A phenylalanine on a helix, set among aliphatic side chains and flanked by polar loops, marked the site on the target, a carrier domain-containing protein from Actinomycetes. The binder was a 122-residue nanobody, numbered sequentially rather than by an antibody scheme. All structures and binding outcomes were model predictions, and none was measured experimentally.

Target sequence: MSENDRVLVDALTDLVRRTAYQICGEQPGVPQPEQLSDLDSFSVVQVLLELEKSTELMLLEELGSFRGSTFEELAENIVEIARDRNATPELAGRVRDLASSDQAPSA

Starting nanobody: QVQLVESGGGLVQAGGSLRLSCAASGLTFRIKDMGWFRQAPGKEREFVAAIYRDGNTHYADSVKGRFTISRDNSKNTQYLQMNSLKPEDTAVYYCAAPIEDDSGSLIGGIYWGQGTQVTVSS

A model of the two together, with the target as the first chain:
Amino acid sequence: MSENDRVLVDALTDLVRRTAYQICGEQPGVPQPEQLSDLDSFSVVQVLLELEKSTELMLLEELGSFRGSTFEELAENIVEIARDRNATPELAGRVRDLASSDQAPSA
Amino acid sequence: QVQLVESGGGLVQAGGSLRLSCAASGLTFRIKDMGWFRQAPGKEREFVAAIYRDGNTHYADSVKGRFTISRDNSKNTQYLQMNSLKPEDTAVYYCAAPIEDDSGSLIGGIYWGQGTQVTVSS
């Protein structure tokens, strides 16, 4: 894994984690997850849909075989999807912009 | 295989109500939770509501207090009661059911229905 890929995966892992916290925080009685596999399947779908907005990738359609349990494993898969579409620079830019924002991304 | 079939969409005036139904057939033992997503023209598909096997529900902020999800497990059917409809609710509404594999693990798949159009005129 290149240094640039490592930086992108780390930033995406943080985005994935924050998104999971947001989705679970909106549900009464649902604890903050420690990893992706702590979420029920509908919450995972919601996380993926929010990430589609942030990354502009079609994650639900591309992640059909994903079987990871951690936020980092999902982030790694998203980078691979972007790489397959030659969209890694665009993804890196979006993630960087979101990390520097004081405001939540608009829906 | 599982098939999800939506019904109940249509044209309604703002402030009106519609009730959507989604019937599941086939290998329905693979379905635990059910829900609704919607997609407006030029927008990405967004979560609307979910009902879990234990009866718990969750709603997107934009529909809380106006939409009510329910299910009848004996009929493998879920319902979305939509009240106080707004033009912003105009979208294709999709029934959704996440997929578990035979070992009970969440897999990265979901069954989608074909969608039913809801149009709310001002």

Initially, the binder's Asp33, Phe37, Phe47, Ala50, Tyr52 and Pro98 surrounded that phenylalanine, target Phe42, while CDR3 residues Leu106 and Ile110 rested on target Val44 and Val45, respectively. Each candidate carried binder mutations and was compared with the current lead, which changed only where stated.

The first candidate, p.Asp33Thr + p.Tyr52Gly + p.Ile107Asp, was predicted to be strongly deleterious and could not be placed reliably. Binder Asp33 (CDR1) and Tyr52 (CDR2) had packed against target Phe42, Tyr52 also against Asp40, and Ile107 (CDR3) had grazed target Phe66. Losing a ring or adding a charge could each have contributed.

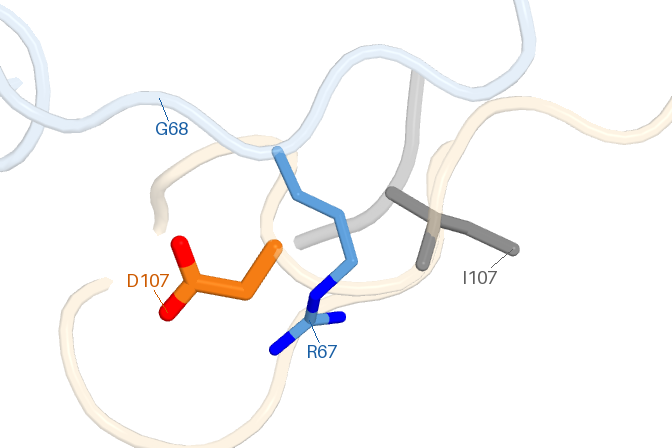
The p.Ile107Asp mutation near target Arg67 and Gly68, with the old side chain gray, the new one orange and target residues blue. Each close-up shows one of several predicted models, with close polar atoms joined by dashes; the description keeps to bonds found in a majority of the models.

With p.Gly35Leu + p.Ala50Gly, the nanobody was less likely to bind, by the model, and its pose was uncertain. Binder Gly35 (CDR1) had skimmed target Phe42 and Ala50 (CDR2) had packed on it, so the pair may have crowded one side of the ring while unsupporting another.

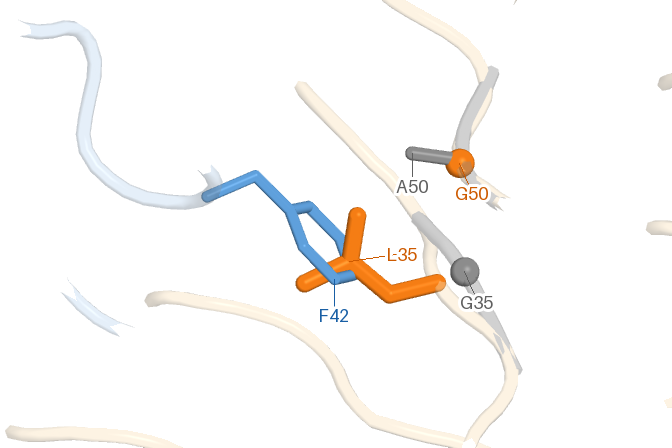
The p.Gly35Leu + p.Ala50Gly variant laid onto the earlier pose, with target Phe42.

The pair p.His58Asn + p.Ser105Ala was predicted to be beneficial and became the current lead. In CDR2, Asn58 only brushed target Gln27, where histidine had packed, and CDR3 position 105 made no stable contact either way. The contacts did not explain the gain.

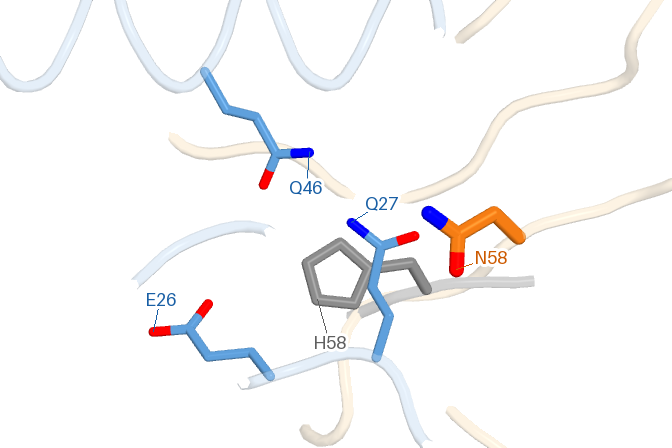
The p.His58Asn mutation with target Glu26, Gln27 and Gln46.

Alone, p.Gly35Tyr made binding much less likely, by the model, leaving no reliable pose. Glycine has no side chain, and the space beside target Phe42 probably could not hold a second ring.

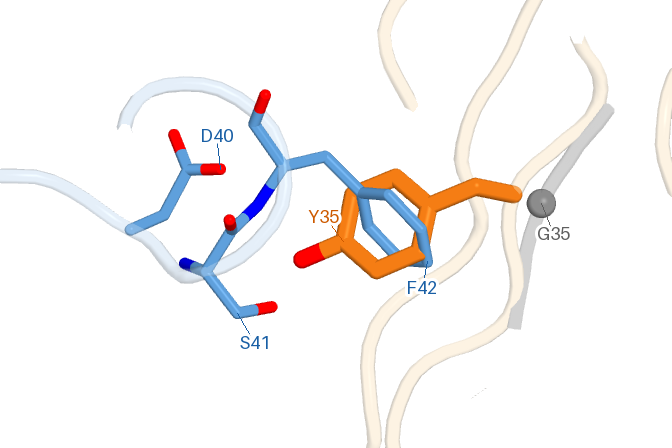
The p.Gly35Tyr variant laid onto the earlier pose, with target Asp40, Ser41 and Phe42.

In CDR3, p.Gly104Thr was predicted to be neutral. Threonine hydrogen-bonded to target Arg67, where glycine had no stable partner, and binder Gly108 gained a backbone bond to target Gly64. These gains may have been offset as binder Glu44 left target Lys53 and binder Pro98 left target Ser41.

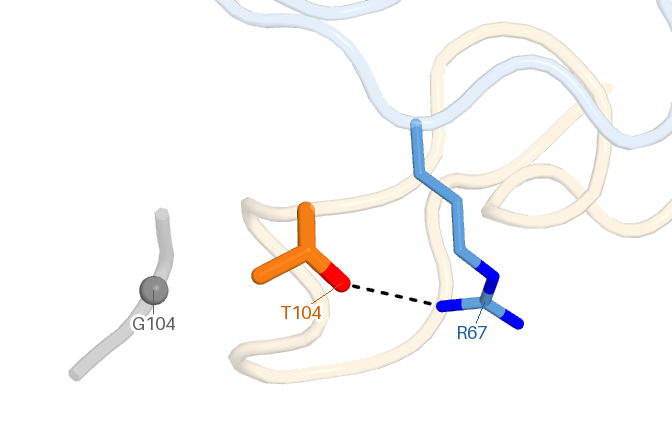
The p.Gly104Thr mutation by target Arg67, with the old binder laid onto the new pose.

The CDR3 combination p.Pro98Phe + p.Ser103Asp + p.Ile107Leu was predicted to be strongly beneficial and became the current lead. Phe98 kept proline's contacts with target Ser41 and Phe42 and added Val45. Asp103, replacing an unengaged serine, formed a salt bridge and a backbone hydrogen bond with target Arg67. Leu107 packed on target Leu48 and Leu60, whereas isoleucine had only skirted the Gly64–Arg67 loop. Binder Ala96 also reached target Phe42, while Ile110 loosened from target Val45. Nonpolar packing and charge pairing both plausibly helped, but no mutation could be credited alone.

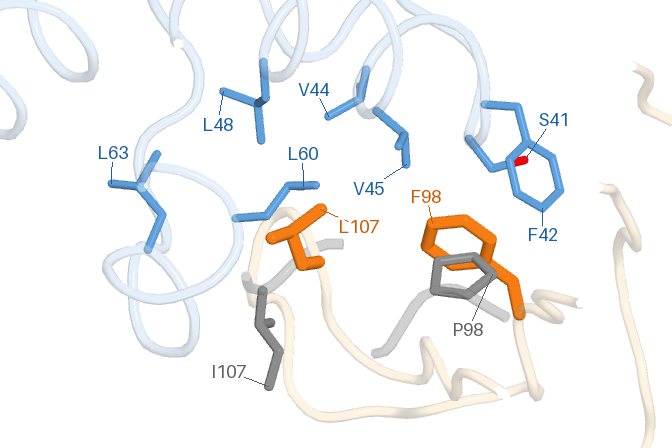
The p.Ile107Leu and p.Pro98Phe mutations with target Ser41, Phe42, Val44, Val45, Leu48, Leu60 and Leu63.

For p.Leu107Arg, the prediction was strongly deleterious. Arginine abandoned target Leu48 and Leu60 to lie against target Arg67, suggesting that the leucine patch disfavored charge. Binder Asp103 lost its backbone bond to Arg67, and binder Asn58 its packing on target Gln27.

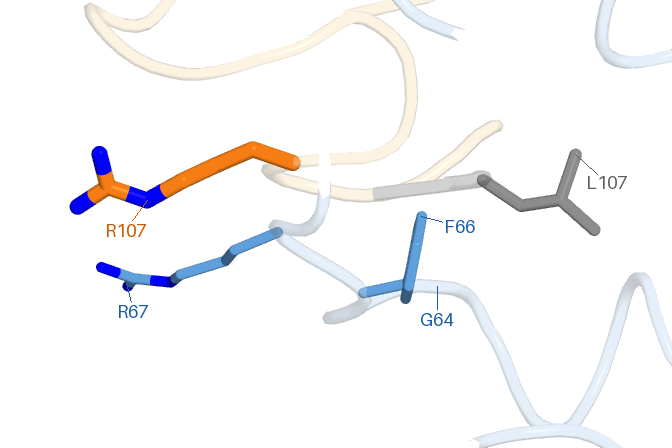
The p.Leu107Arg mutation with target Gly64, Phe66 and Arg67, the old binder laid onto the new pose.

The CDR1 candidate p.Asp33Thr + p.Gly35Ala was less likely to bind, by the model. Thr33 still packed on target Phe42 but lacked aspartate's hydrogen bond to Ser41, and Ala35, like glycine, only grazed the ring. Binder Tyr52 released target Asp40, and a new salt bridge to Asp40 from binder Lys32 apparently did not compensate.

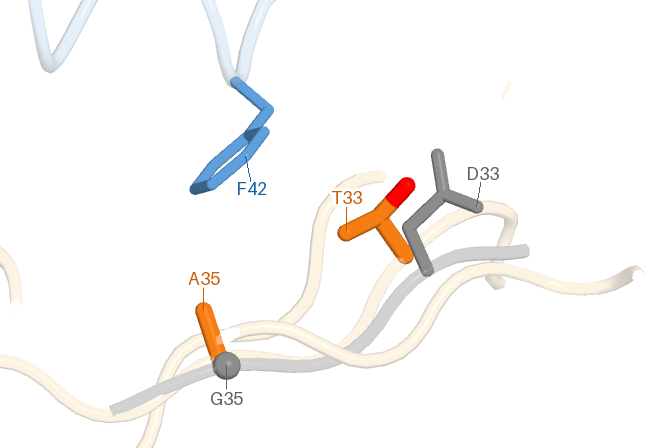
The p.Asp33Thr + p.Gly35Ala mutations by target Phe42, with the old binder laid onto the new pose.

Combining p.Gly35Arg + p.Asp103Phe + p.Leu106Met was predicted to be strongly deleterious, with no dependable pose. It put a bulky charge beside target Phe42 and removed the acidic partner of target Arg67. It also replaced a leucine that had packed on target Leu36, Val44 and Phe66 and bonded backbone to backbone with Phe66.

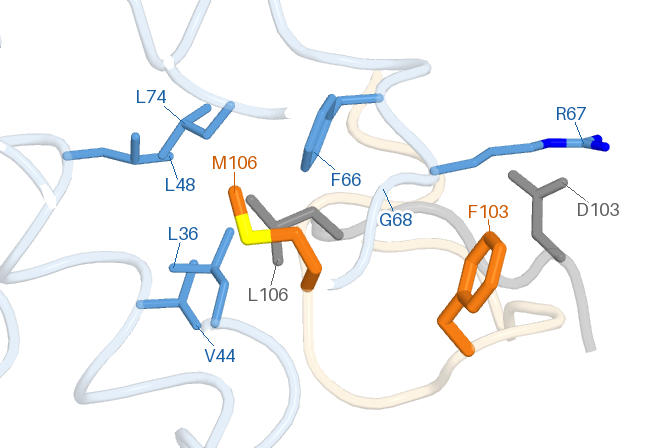
The p.Leu106Met and p.Asp103Phe mutations with target Leu36, Val44, Leu48, Phe66, Arg67, Gly68 and Leu74.

The candidate p.Gly35Ser + p.Phe98Pro + p.Ile110Val was much less likely to bind, by the model, and its placement was unresolved. Binder Gly35 and Ile110 had only light contacts, with target Phe42 and Val45 respectively. Loss of the well-packed Phe98 ring was one plausible cause, and crowding at position 35 another.

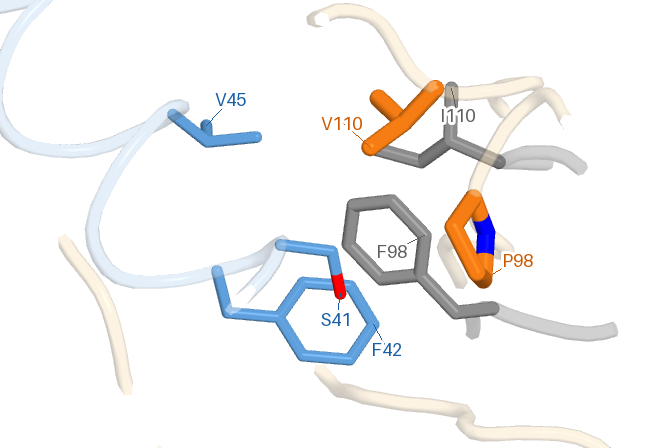
The p.Phe98Pro and p.Ile110Val mutations with target Ser41, Phe42 and Val45.

The single mutation p.Leu106Ser was predicted to be strongly deleterious. Small, polar serine only brushed target Phe66, losing leucine's backbone bond there and its packing on Leu36 and Val44. Binder Asp103 also lost its backbone bond to target Arg67, suggesting that Leu106 had anchored CDR3. A new salt bridge from binder Glu44 to target Lys53 did not make up for this.

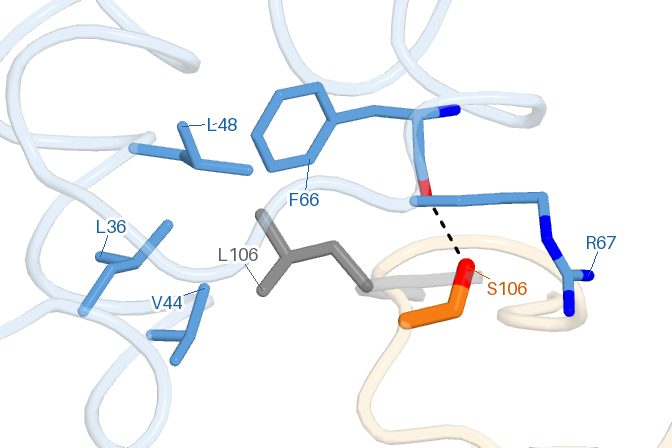
The p.Leu106Ser mutation with target Leu36, Val44, Leu48, Phe66 and Arg67.

By the model, p.Gly35Val + p.Phe98Ile made binding much less likely. Val35 found no stable contact, and Ile98 kept target Ser41 but lost Phe42 and Val45. Binder Asp33 and Ala96 also left target Phe42, although binder Phe47 reached it. The two branched side chains seemed to fit poorly around that ring.

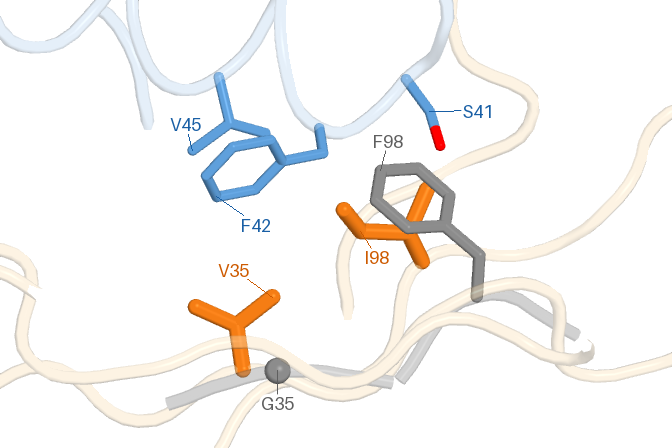
The p.Phe98Ile and p.Gly35Val mutations with target Ser41, Phe42 and Val45.

In CDR3, p.Ala96Lys + p.Asp103Ile was predicted to be strongly deleterious and yielded no trustworthy pose. A long, charged lysine probably suited target Phe42 less than the compact alanine had, and isoleucine could not form a salt bridge with target Arg67.

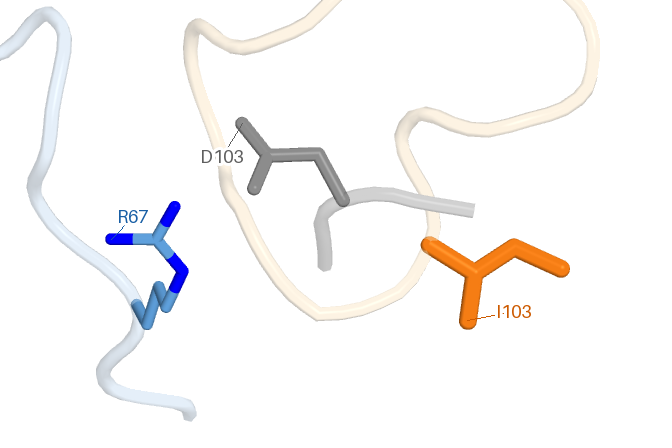
The p.Asp103Ile mutation by target Arg67, with the variant laid onto the earlier pose.

With p.Ile110Leu, the nanobody was more likely to bind, by the model, and this became the current lead. Both isomers only grazed target Val45, and binder Tyr52 lost its packing on target Phe42, so the contacts left the gain unexplained.

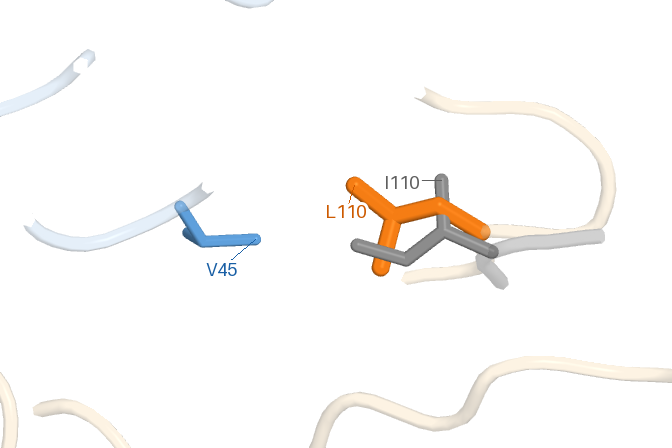
The p.Ile110Leu mutation with target Val45.

The mutation p.Leu107Glu was predicted to be strongly deleterious. Glutamate left target Leu48 and Leu60 without finding another partner, and binder Leu106 slipped off target Leu36 and Val44, although binder Trp112 reached Leu60. Neither charge appeared to suit this nonpolar patch.

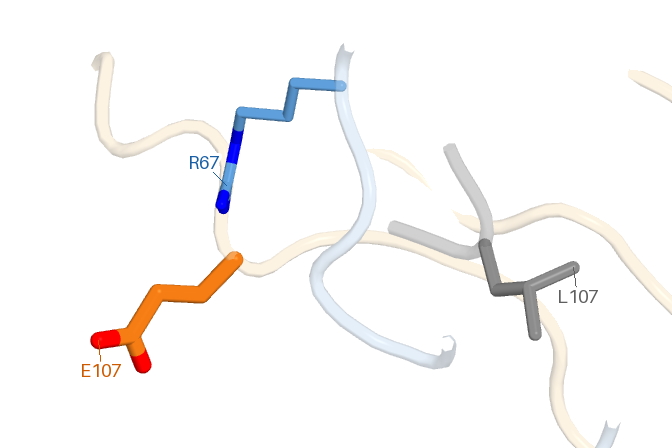
The p.Leu107Glu mutation near target Arg67, with the old binder laid onto the new pose.

The candidate p.Gly35Val + p.Tyr52Phe + p.Leu107Phe was much less likely to bind, by the model, and its pose shifted. Val35 grazed target Val45 instead of Phe42. Phe52, lacking the hydroxyl, exchanged tyrosine's hydrogen bond to target Asp40 for packing on Phe42. Phe107 kept target Leu48 but traded Leu60 for Val44 and Phe66. Binder Asp33, Phe37 and Ala50 all left target Phe42, suggesting that its pocket had been disrupted.

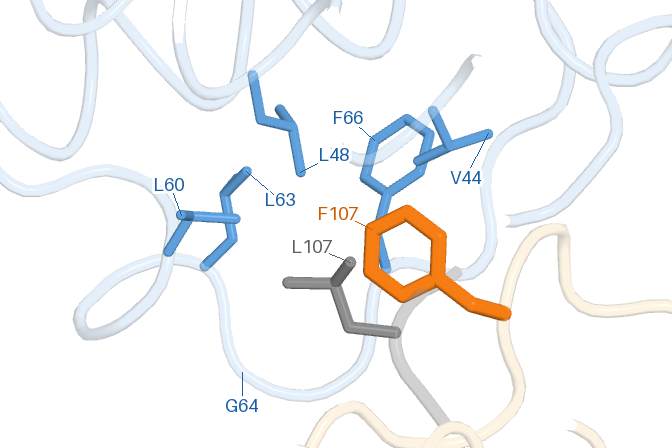
The p.Leu107Phe mutation with target Val44, Leu48, Leu60, Leu63, Gly64 and Phe66.

Retested on this lead, p.Gly104Thr was again predicted to be neutral. Threonine hydrogen-bonded to target Arg67, which glycine had only brushed, and binder Ala105 packed there too. Binder Asp103 lost its backbone bond to that arginine, so one interaction apparently replaced another.

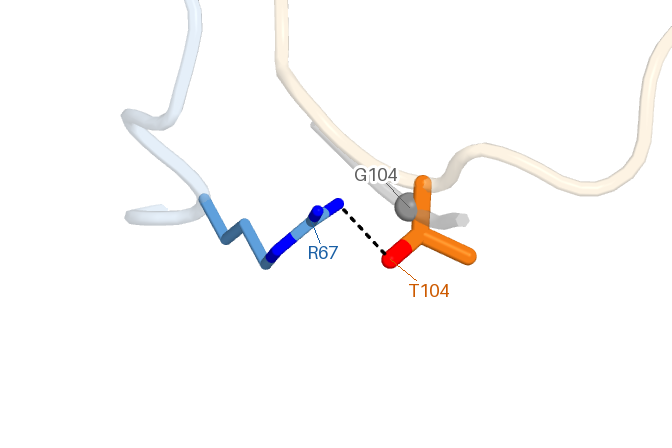
The p.Gly104Thr mutation with target Arg67.

The double reversion p.Phe98Pro + p.Asp103Ser was predicted to be strongly deleterious. Ser103 still hydrogen-bonded to target Arg67, but Pro98 reached only target Ser41 and Phe42, missing Val45. Binder Asp33 lost its bond to Ser41, and binder Ala96 left Phe42. Leu107 had been retained, so it evidently could not sustain the predicted gain without the other two together.

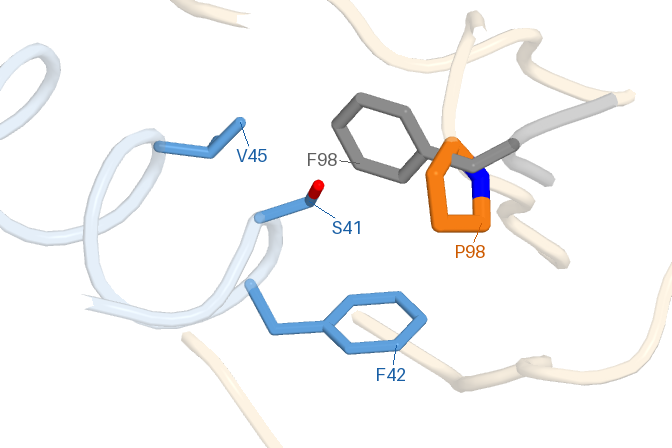
The p.Phe98Pro mutation with target Ser41, Phe42 and Val45.

In CDR2, p.Asn56Ser was predicted to be neutral, consistent with neither residue making stable contact with the target.

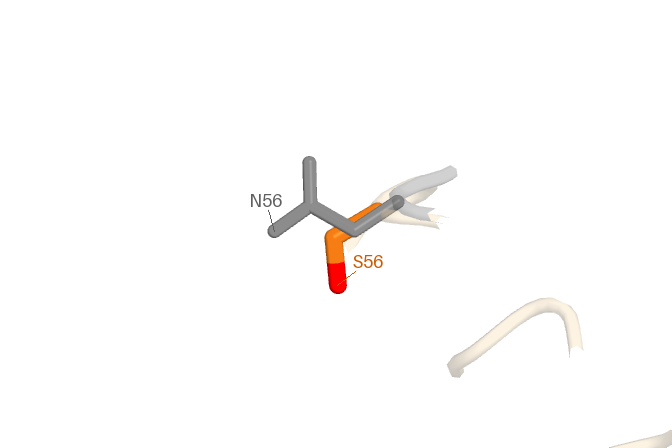
The p.Asn56Ser mutation, with no target residue close enough to be drawn.

The best design carried p.His58Asn + p.Pro98Phe + p.Ser103Asp + p.Ser105Ala + p.Ile107Leu + p.Ile110Leu. It was much more likely to bind than the starting nanobody, by the model, and its interface was predicted with confidence.

Final nanobody: QVQLVESGGGLVQAGGSLRLSCAASGLTFRIKDMGWFRQAPGKEREFVAAIYRDGNTNYADSVKGRFTISRDNSKNTQYLQMNSLKPEDTAVYYCAAFIEDDDGALLGGLYWGQGTQVTVSS

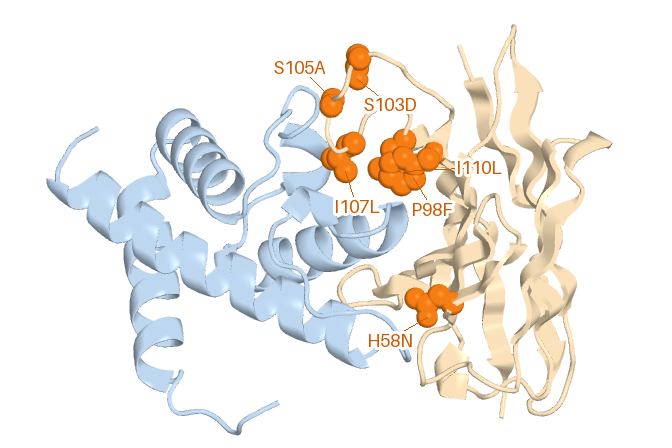
The final complex, with the target pale blue, the binder pale orange and side chains that differ from the start as orange spheres.

Overall, the predictions favored enclosing target Phe42 with binder Asp33, aromatic Phe37 and Phe98, and small Ala50 and Ala96, while leaving position 35 as glycine. Every candidate that enlarged that position fared worse, although only tyrosine was tested alone. Target Val45 was covered by binder Phe37, Phe98 and Trp112.

The predictions also favored two CDR3 leucines, Leu106 against target Leu36, Val44 and Phe66, and Leu107 against target Leu48 and Leu60. At the rim, the favored design offered hydrogen bonds from binder Asp33, Tyr52, Asn58 and Asp103 to target Ser41, Asp40, Gln27 and Arg67, respectively. Leucine was preferred to isoleucine at binder position 110, and the mutations tried at 56 and 104 made little difference. The changes to avoid, by the model, were bulk at binder position 35, a small polar residue at 106, either charge at 107, and giving up Phe98 and Asp103 together.